Client: The target is Immunity protein 7 from Bacillota, possibly just one domain: MYEFHGWATIRETYGSTEENNIKEIVENIKKFIEKLNWNGGLIDLRAINGEYQLSISGMSNHKGKDAEDVLKLYSFVGNVAQGSYGILYVRDDEDTNGYENKFQVFVLAKGKISHEEDSFLSPCVPVVEE

The starting minibinder is: SRELERAVREFIEEIRADLIAEFGEDMDDDEFADLERFLEDIADDTLDILEILEDDPEEQEKSLSLIRNNARAIFKDLLEEKRAARQ

A model of the two together, with the target as the first chain:
């Protein structure tokens, strides 16, 4: 089972109140989403109360192309809209790098994605002491 | 593809030249190492982006323009953060 849940607020800059190119940036993000040809979940980008909001949710039996694509989407947002911020929770119960019983957390801020430890939802299945 | 890898390499060289021209006079060796890591991350991200946009050269060009504009601001912030942390 592979699942991901996240959101981002799209902002052109993180040190300015002016968003002169935000509509062009959002159109480029929408085109990028279209090219992903994503069928395994929700990707929604819309204006809510004057802010552009990205909402993401997906679930599949196994880690596949959508797993890579969701991270590429967050990277794209960071690279074209440096003021954007958000978070993505990912779980892969078939993970081979020690995350099979944990959510992996990816934080978007200041054009960068950081991998963080989950202190809220992990471990997903309680660990029994031997 | 090999064509996209070459295009990304040329793009990264242009960004490197621009950032060195603007910031390089005051950078130390650690900051130049930071620049190279930053450029490697952008190169990896840009290659992925161009591959996803493979069928749309116009959209590739728009994306590269946006990435270039953001790279300057992101790297400037990275330098300022590092310099503040040394104090």
């Amino acid at each position: 089972m592979y699942e991901f849940h996240g959101w981002a607020t799209i902002r052109e800059t993180y040190g300015s109140t002016e968003e002169n190119n935000i509509k062009e940036i959002v159109e480029n993000i929408k085109k990028f989403i279209e090219k992903l040809n994503w069928n395994g979940g929700l990707i929604d980008l819309r204006a809510i109360n004057g802010e552009y909001q990205l909402s993401i949710s997906g679930m599949s039996n196994h880690k596949g192309k959508d797993a890579e694509d969701v991270l590429k989407l967050y990277s794209f947002v960071g690279n074209v809209a440096q003021g954007s911020y958000g978070i993505l929770y990912v779980r892969d119960d078939e993970d081979t790098n020690g995350y099979e019983n944990k959510f992996q957390v990816f934080v978007l801020a200041k054009g960068k994605i950081s991998h963080e430890e989950d202190s809220f939802l992990s471990p997903c299945v309680p660990v029994v002491e031997e | 593809s090999r064509e996209l890898e070459r295009a990304v390499r040329e793009f990264i060289e242009e960004i490197r030249a621009d950032l060195i021209a603007e910031f390089g006079e005051d950078m130390d060796d650690d900051e130049f190492a930071d620049l190279e890591r930053f450029l490697e991350d952008i190169a990896d991200d840009t290659l992925d982006i161009l591959e996803i946009l493979e069928d749309d050269p116009e959209e590739q060009e728009k994306s590269l323009s946006l990435i270039r504009n953001n790279a300057r601001a992101i790297f400037k912030d990275l330098l300022e953060e590092k310099r503040a942390a040394r104090q």

Consultant: All structures and binding effects here are computed; none are measured.

Client: What is the expected effect of D45E+E59K on binding?

Consultant: It is expected to diminish binding greatly, so the start remains our reference. In the binder's second helix, Glu45 keeps the hydrogen bond to target Asn79 and adds Ser75. In its third, Lys59 still lies against target Lys31, now pairing like charges, which may be the cost.

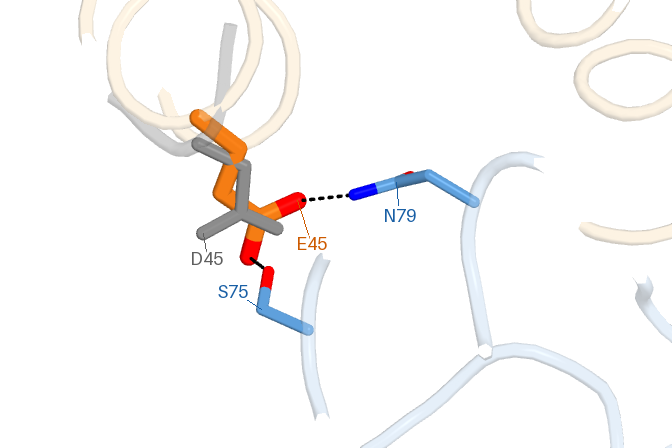
D45E beside Ser75 and Asn79, with the old side chain gray, the new orange and target residues blue. Dashes in these pictures mark polar contacts in a single prediction; the text follows the consensus of the predictions, so the two can differ.

Client: What happens when the binder carries I52D+K62N?

Consultant: Binding probably deteriorates sharply. Ile52, in the second helix, nestles among target Phe32, Lys35, Leu36 and Lys72. Aspartate forms a salt bridge with Lys72 but leaves Lys35 and Leu36, and a charge likely suits this greasy patch poorly. Binder position 62 only grazes target Asn28 either way.

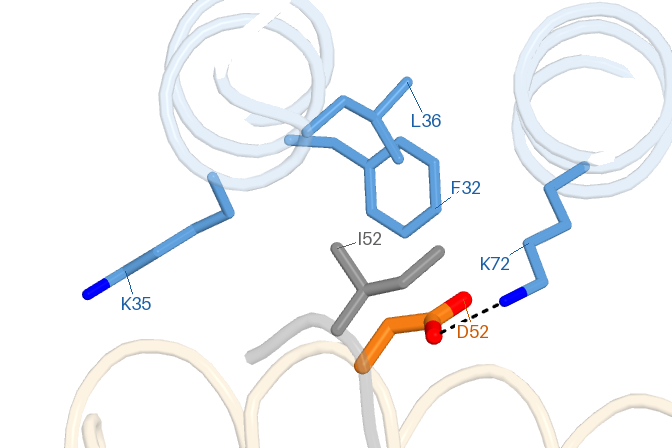
I52D among target Phe32, Lys35, Leu36 and Lys72.

Client: True or false: compared with the reference, N69K+D77S changes binding very little.

Consultant: False; predicted binding improves, and this becomes the reference. In the third helix, Asn69 has no lasting contact, whereas Lys69 forms a salt bridge with target Glu12. Ser77 gives up the aspartate's hydrogen bond to target Tyr14, while binder Ala73 settles against target Gln82. The new charge pair plausibly helps, though neither replacement appears alone.

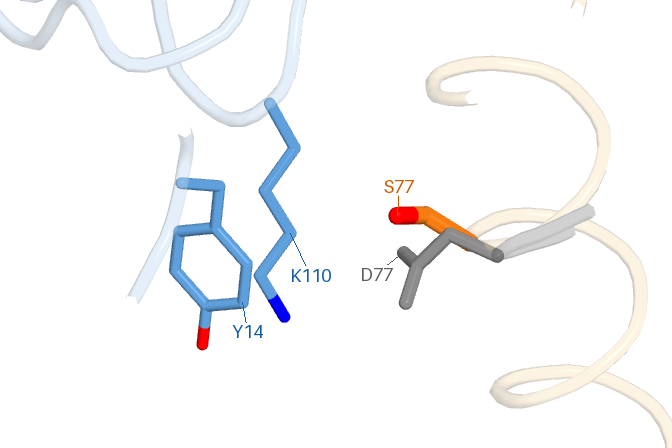
D77S with target Tyr14 and Lys110.

Client: Should N70Q+I74R keep, gain or lose binding?

Consultant: It is likely to lose binding. Asn70, in the third helix, hydrogen-bonds to the target backbone at Asn79, Val80 and Gln82. The longer glutamine keeps only the Gln82 bond and reaches Glu12's backbone, while binder Lys69 loses its salt bridge. Arg74 adds hydrogen bonds to target Asn79 and Gly111, apparently without compensating.

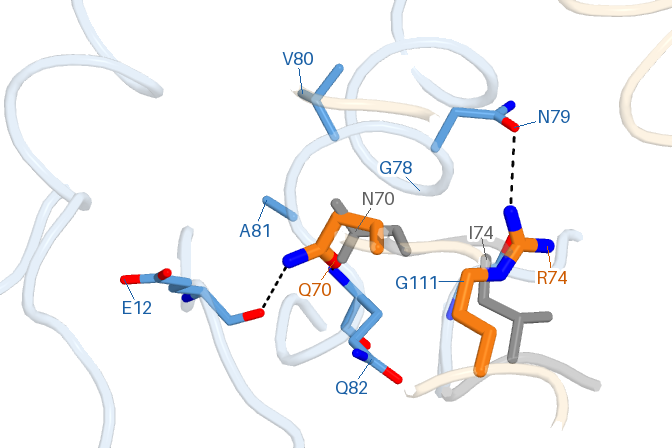
N70Q and I74R near target Glu12, Asn79, Val80, Gln82 and Gly111.

Client: What effect do you expect from F38G+I67T?

Consultant: Much weaker predicted binding. Phe38 has no steady target contact, glycine there merely brushes target Lys112, and binder position 67 skims target Asn79 before and after. Binder Asp45 and Asn70 each lose hydrogen bonding. Glycine favors helices poorly, so it may unsettle the second helix.

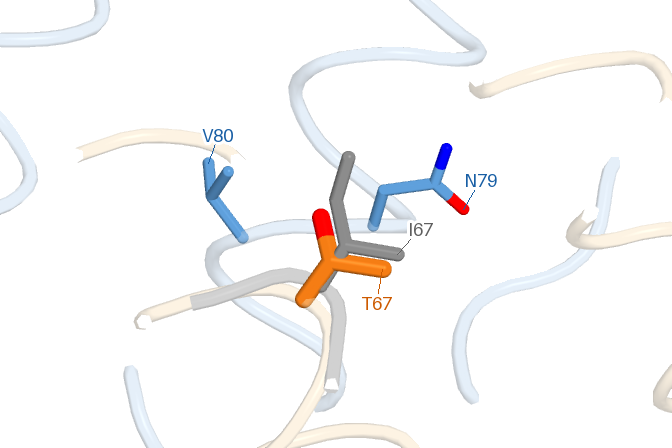
I67T beside target Asn79 and Val80.

Client: How does the binder fare with D45T+N70L?

Consultant: Binding probably falls steeply. Thr45 rests on target Asn79 without the aspartate's hydrogen bonds. Leu70, whose side chain cannot bond to backbone, lies against target Asn21, Ile25 and Val80. The binder shifts and its Lys69 leaves target Glu12. I suspect the asparagine helps set the binder's position.

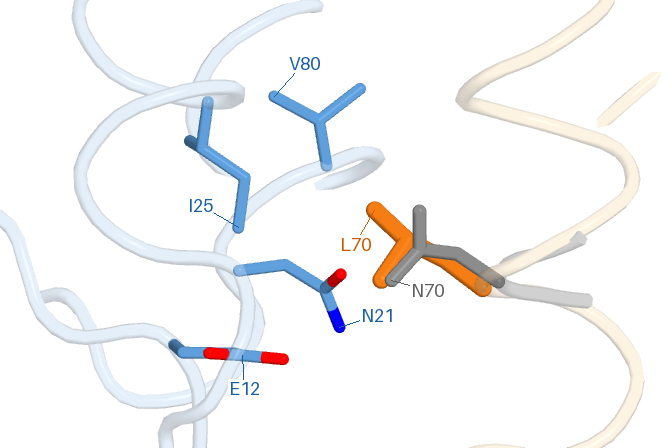
N70L with target Glu12, Asn21, Ile25 and Val80, the old binder overlaid on the new pose.

Client: True or false: I42K+I74L makes little difference.

Consultant: False; modelled binding deteriorates. Lys42, in the second helix, hydrogen-bonds to target Asn79, which isoleucine only grazes. In the third, Ile74 sits against target Gln82 and Gly111; leucine moves to Lys110, though its backbone bonds to Gln82. Binder Ala73 also leaves Gln82. Isoleucine's shape may fit this loop better.

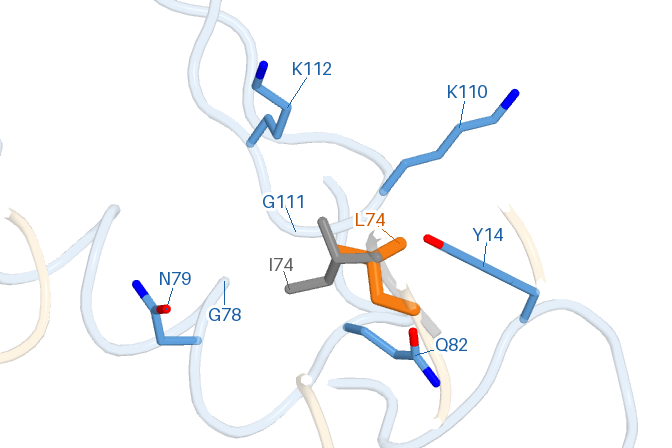
I74L near target Gln82, Lys110, Gly111 and Lys112.

Client: Would D41N+I74R keep, gain or lose binding?

Consultant: It is likely to lose some. Binder position 41 makes no steady contact in either form. Arg74 touches target Gln82 and Gly111 as isoleucine does, but binder Asn70 loses its bond to target Val80. A positive charge may be unwelcome near target Lys110 and Lys112, although the contacts don't settle it.

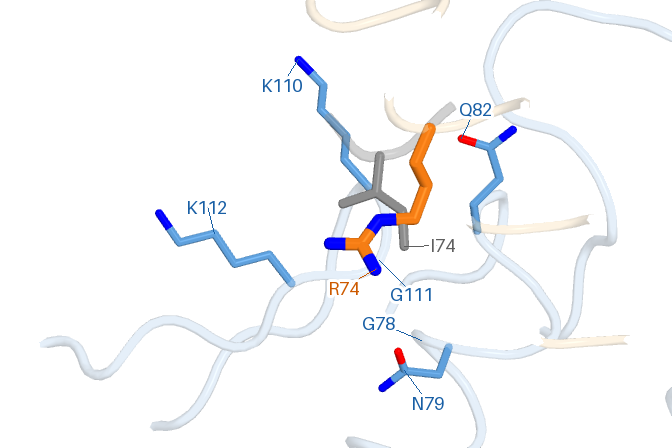
I74R near target Gln82, Lys110, Gly111 and Lys112.

Client: What is expected of I42L+I67V?

Consultant: It is expected to enhance binding, and becomes the reference. Both binder positions only skim target Asn79, with Val67 now brushing Val80 too. Binder Ser63 gains contact with target Phe76, while Ile49 leaves target Phe32. These small shifts don't clearly explain the gain; the helices may simply seat better.

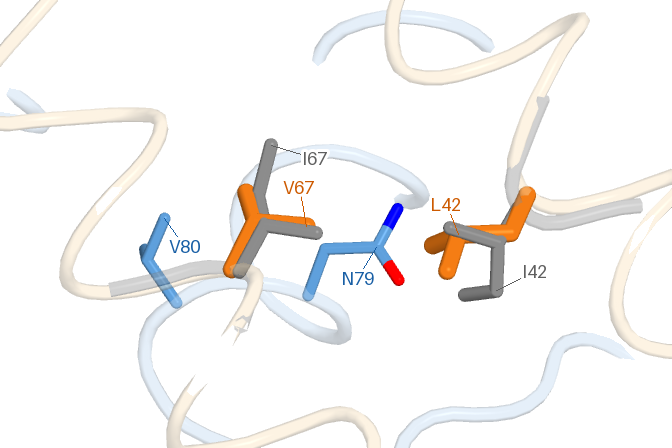
I67V and I42L with target Asn79 and Val80.

Client: What happens with F38E+L66R?

Consultant: Binding probably stays level, so the reference stands. Glu38 forms a salt bridge with target Lys112, which phenylalanine hardly reaches. Leu66, in the third helix, lies on target Ile25, Asn28 and Val80. Arginine keeps Ile25 and Val80, hydrogen-bonds to Asn28 and pairs with Glu24. Exposed charge pairs may earn little because water competes for them.

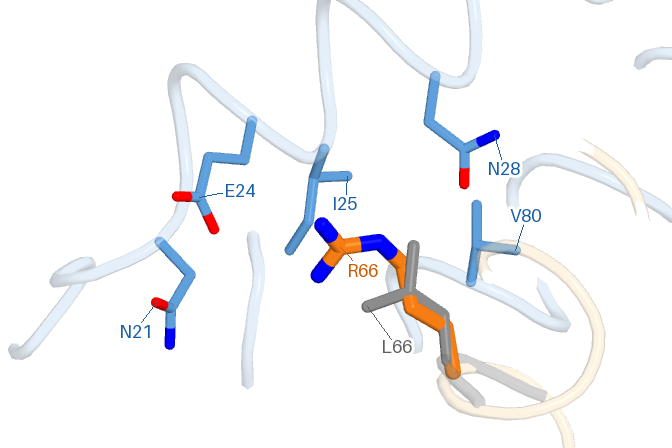
L66R among target Glu24, Ile25, Asn28 and Val80.

Client: True or false: I52V+D55N changes binding very little.

Consultant: True, as predicted, and the reference stays. Val52 no longer reaches target Lys72 but still covers Phe32, Lys35 and Leu36, which suggests that a smaller hydrophobic side chain suffices. In the binder's loop, Asn55 drops the aspartate's salt bridge to target Lys35, while Asp56 moves against that lysine.

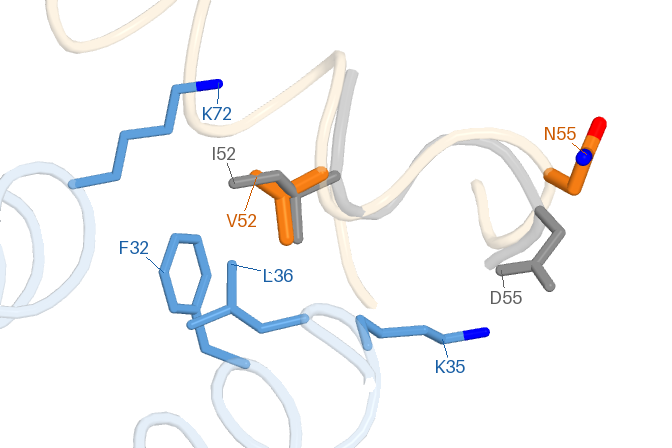
I52V and D55N with target Phe32, Lys35, Leu36 and Lys72.

Client: Is V67I+E81D likely to keep, gain or lose binding?

Consultant: Likely to keep it, without displacing the reference. The restored Ile67 skims target Asn79 and Val80 as valine does. Late in the third helix, Asp81 retains the glutamate's salt bridge with target Lys110, so either acid seems to serve.

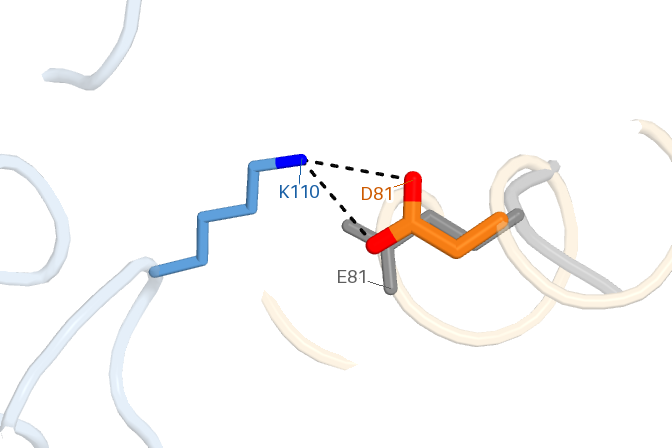
E81D beside target Lys110.

Client: What effect should I49M+L78S have?

Consultant: Essentially none is expected, so neither carries forward. Ile49, in the second helix, touches target Phe76, and flexible methionine reaches Phe32 too. In the third, Ser78 swaps leucine's packing against target Lys112 for a hydrogen bond. Each seems a fair substitute, though opposing effects could cancel.

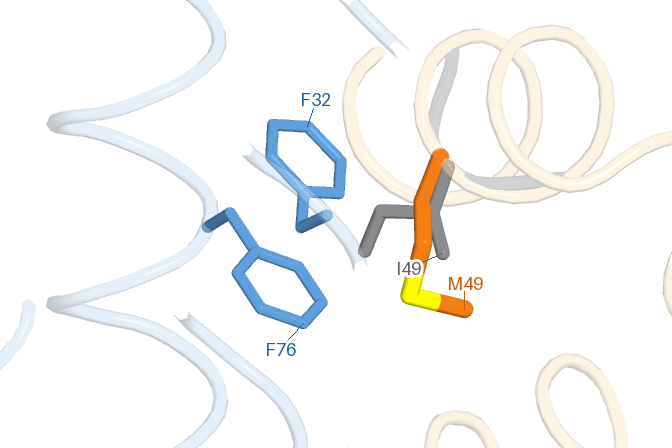
I49M with target Phe32 and Phe76.

Client: What happens to binding with K62L+L78N?

Consultant: It probably holds steady, leaving the reference unchanged. Leu62, in the third helix, rests on target Asn28, which lysine only grazes. Asn78 hydrogen-bonds to target Lys112 instead of packing against it. Lysine has a greasy stem and a charged tip, which may explain why either kind of neighbor suits it.

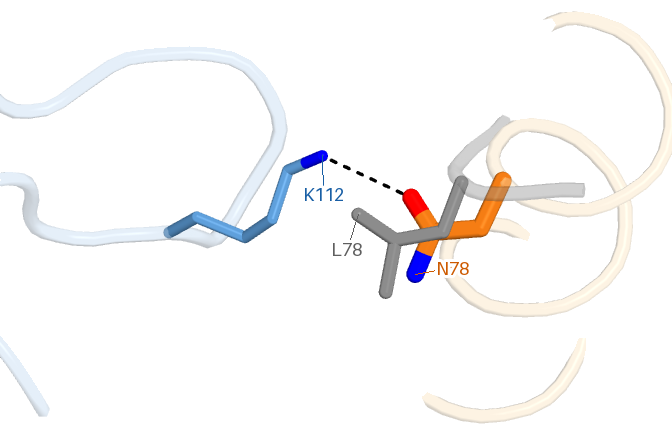
L78N beside target Lys112.

Client: True or false: D45V+A85R leaves binding much as it is.

Consultant: True in the prediction, and we keep the reference. Val45 lies against target Ser75 and Asn79 without the aspartate's hydrogen bond, which therefore looks dispensable. Position 85, near the binder's end, makes no lasting contact as alanine or arginine.

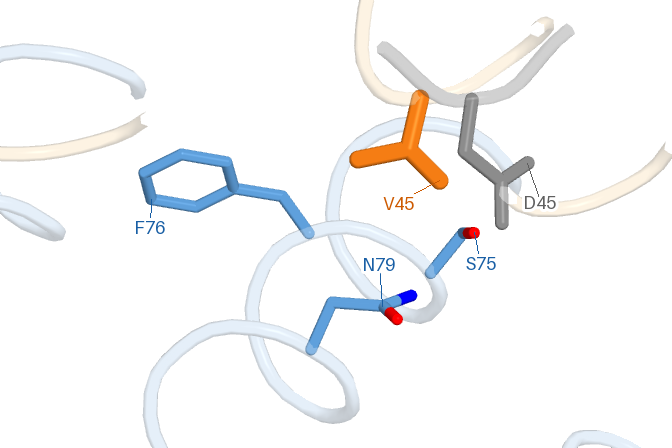
D45V with target Ser75, Phe76 and Asn79.

Client: Does I52Y+L78F stand to keep, gain or lose binding?

Consultant: It is likely to lose binding. Tyr52 keeps target Phe32, Leu36 and Lys72 and hydrogen-bonds to target Asp69, but leaves Lys35. Phe78 scarcely meets target Lys112, where leucine packs, and binder Asn70 loses its bond to target Asn79. Either ring may be too bulky for its place.

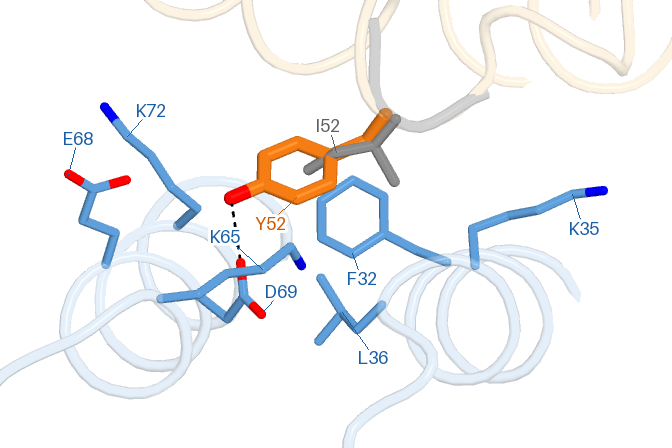
I52Y among target Phe32, Lys35, Leu36, Asp69 and Lys72.

Client: What is the expected effect of D45H+D56E?

Consultant: No real effect is expected, and the reference stands. His45 leans on target Ser75 and forgoes the hydrogen bond to Asn79. In the binder's loop, Asp56 only brushes target Lys35; the longer glutamate packs against it and forms a salt bridge with Lys31, for no apparent net gain.

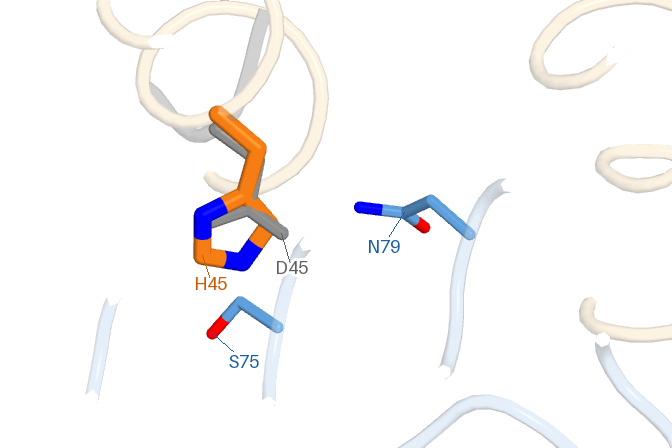
D45H beside target Ser75 and Asn79.

Client: What happens when the binder carries D48V+N70D?

Consultant: Binding probably deteriorates severely. The complex cannot be modelled reliably, so the new contacts are unknown. Valine removes the second helix's salt bridge from Asp48 to target Lys72. Asp70 lacks asparagine's ability to donate hydrogen bonds to the target backbone. Either loss could be responsible.

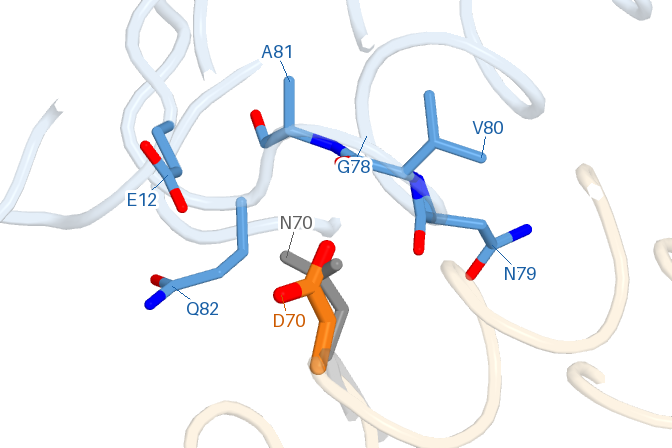
N70D overlaid on the reference pose, near target Asn79, Val80 and Gln82.

Client: Which design is best overall?

Consultant: The candidate carrying I42L+I67V+N69K+D77S, predicted to bind far better than the start, with a confidently modelled interface: SRELERAVREFIEEIRADLIAEFGEDMDDDEFADLERFLEDLADDTLDILEILEDDPEEQEKSLSLVRKNARAIFKSLLEEKRAARQ

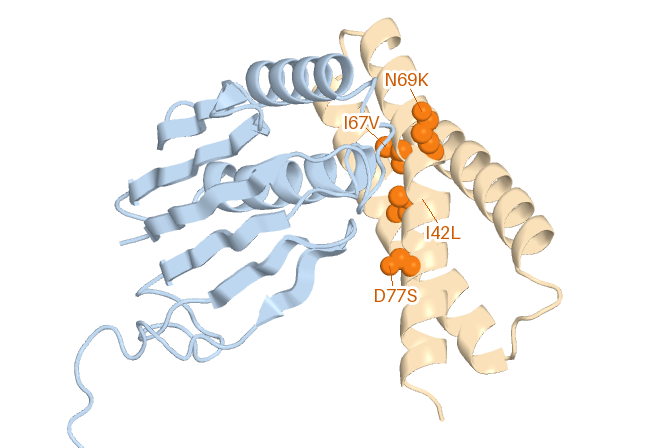
The final complex, target pale blue and binder pale orange, with side chains that differ from the start as orange spheres.

Client: What does this target want from a binder?

Consultant: The predictions favor compact hydrophobic side chains on the target patch around Phe32, Leu36 and Phe76: isoleucine or valine at binder position 52, isoleucine or methionine at 49, and Leu53 alongside. Binder position 66 covers target Ile25 and Val80 with leucine or arginine's long stem.

They also favor binder Asn70 bonding to the target backbone at Asn79, Val80 and Gln82, and Ile74 against Gln82 and Gly111. Every candidate altering either fares worse, though always with another replacement present.

Around the edge, acids at binder positions 48 and 81 meet target Lys72 and Lys110. Lys69 with Ser77 helps, although the bridge to target Glu12 is not evident in the final model, as does Leu42 with Val67. Binder positions 45 and 78 accept some polar and some nonpolar side chains, and extra salt bridges guarantee nothing.

With the caution that replacements come in pairs, the predictions argue against aspartate or tyrosine at binder position 52, lysine at 59, glycine at 38, and disturbing Asn70 or Ile74.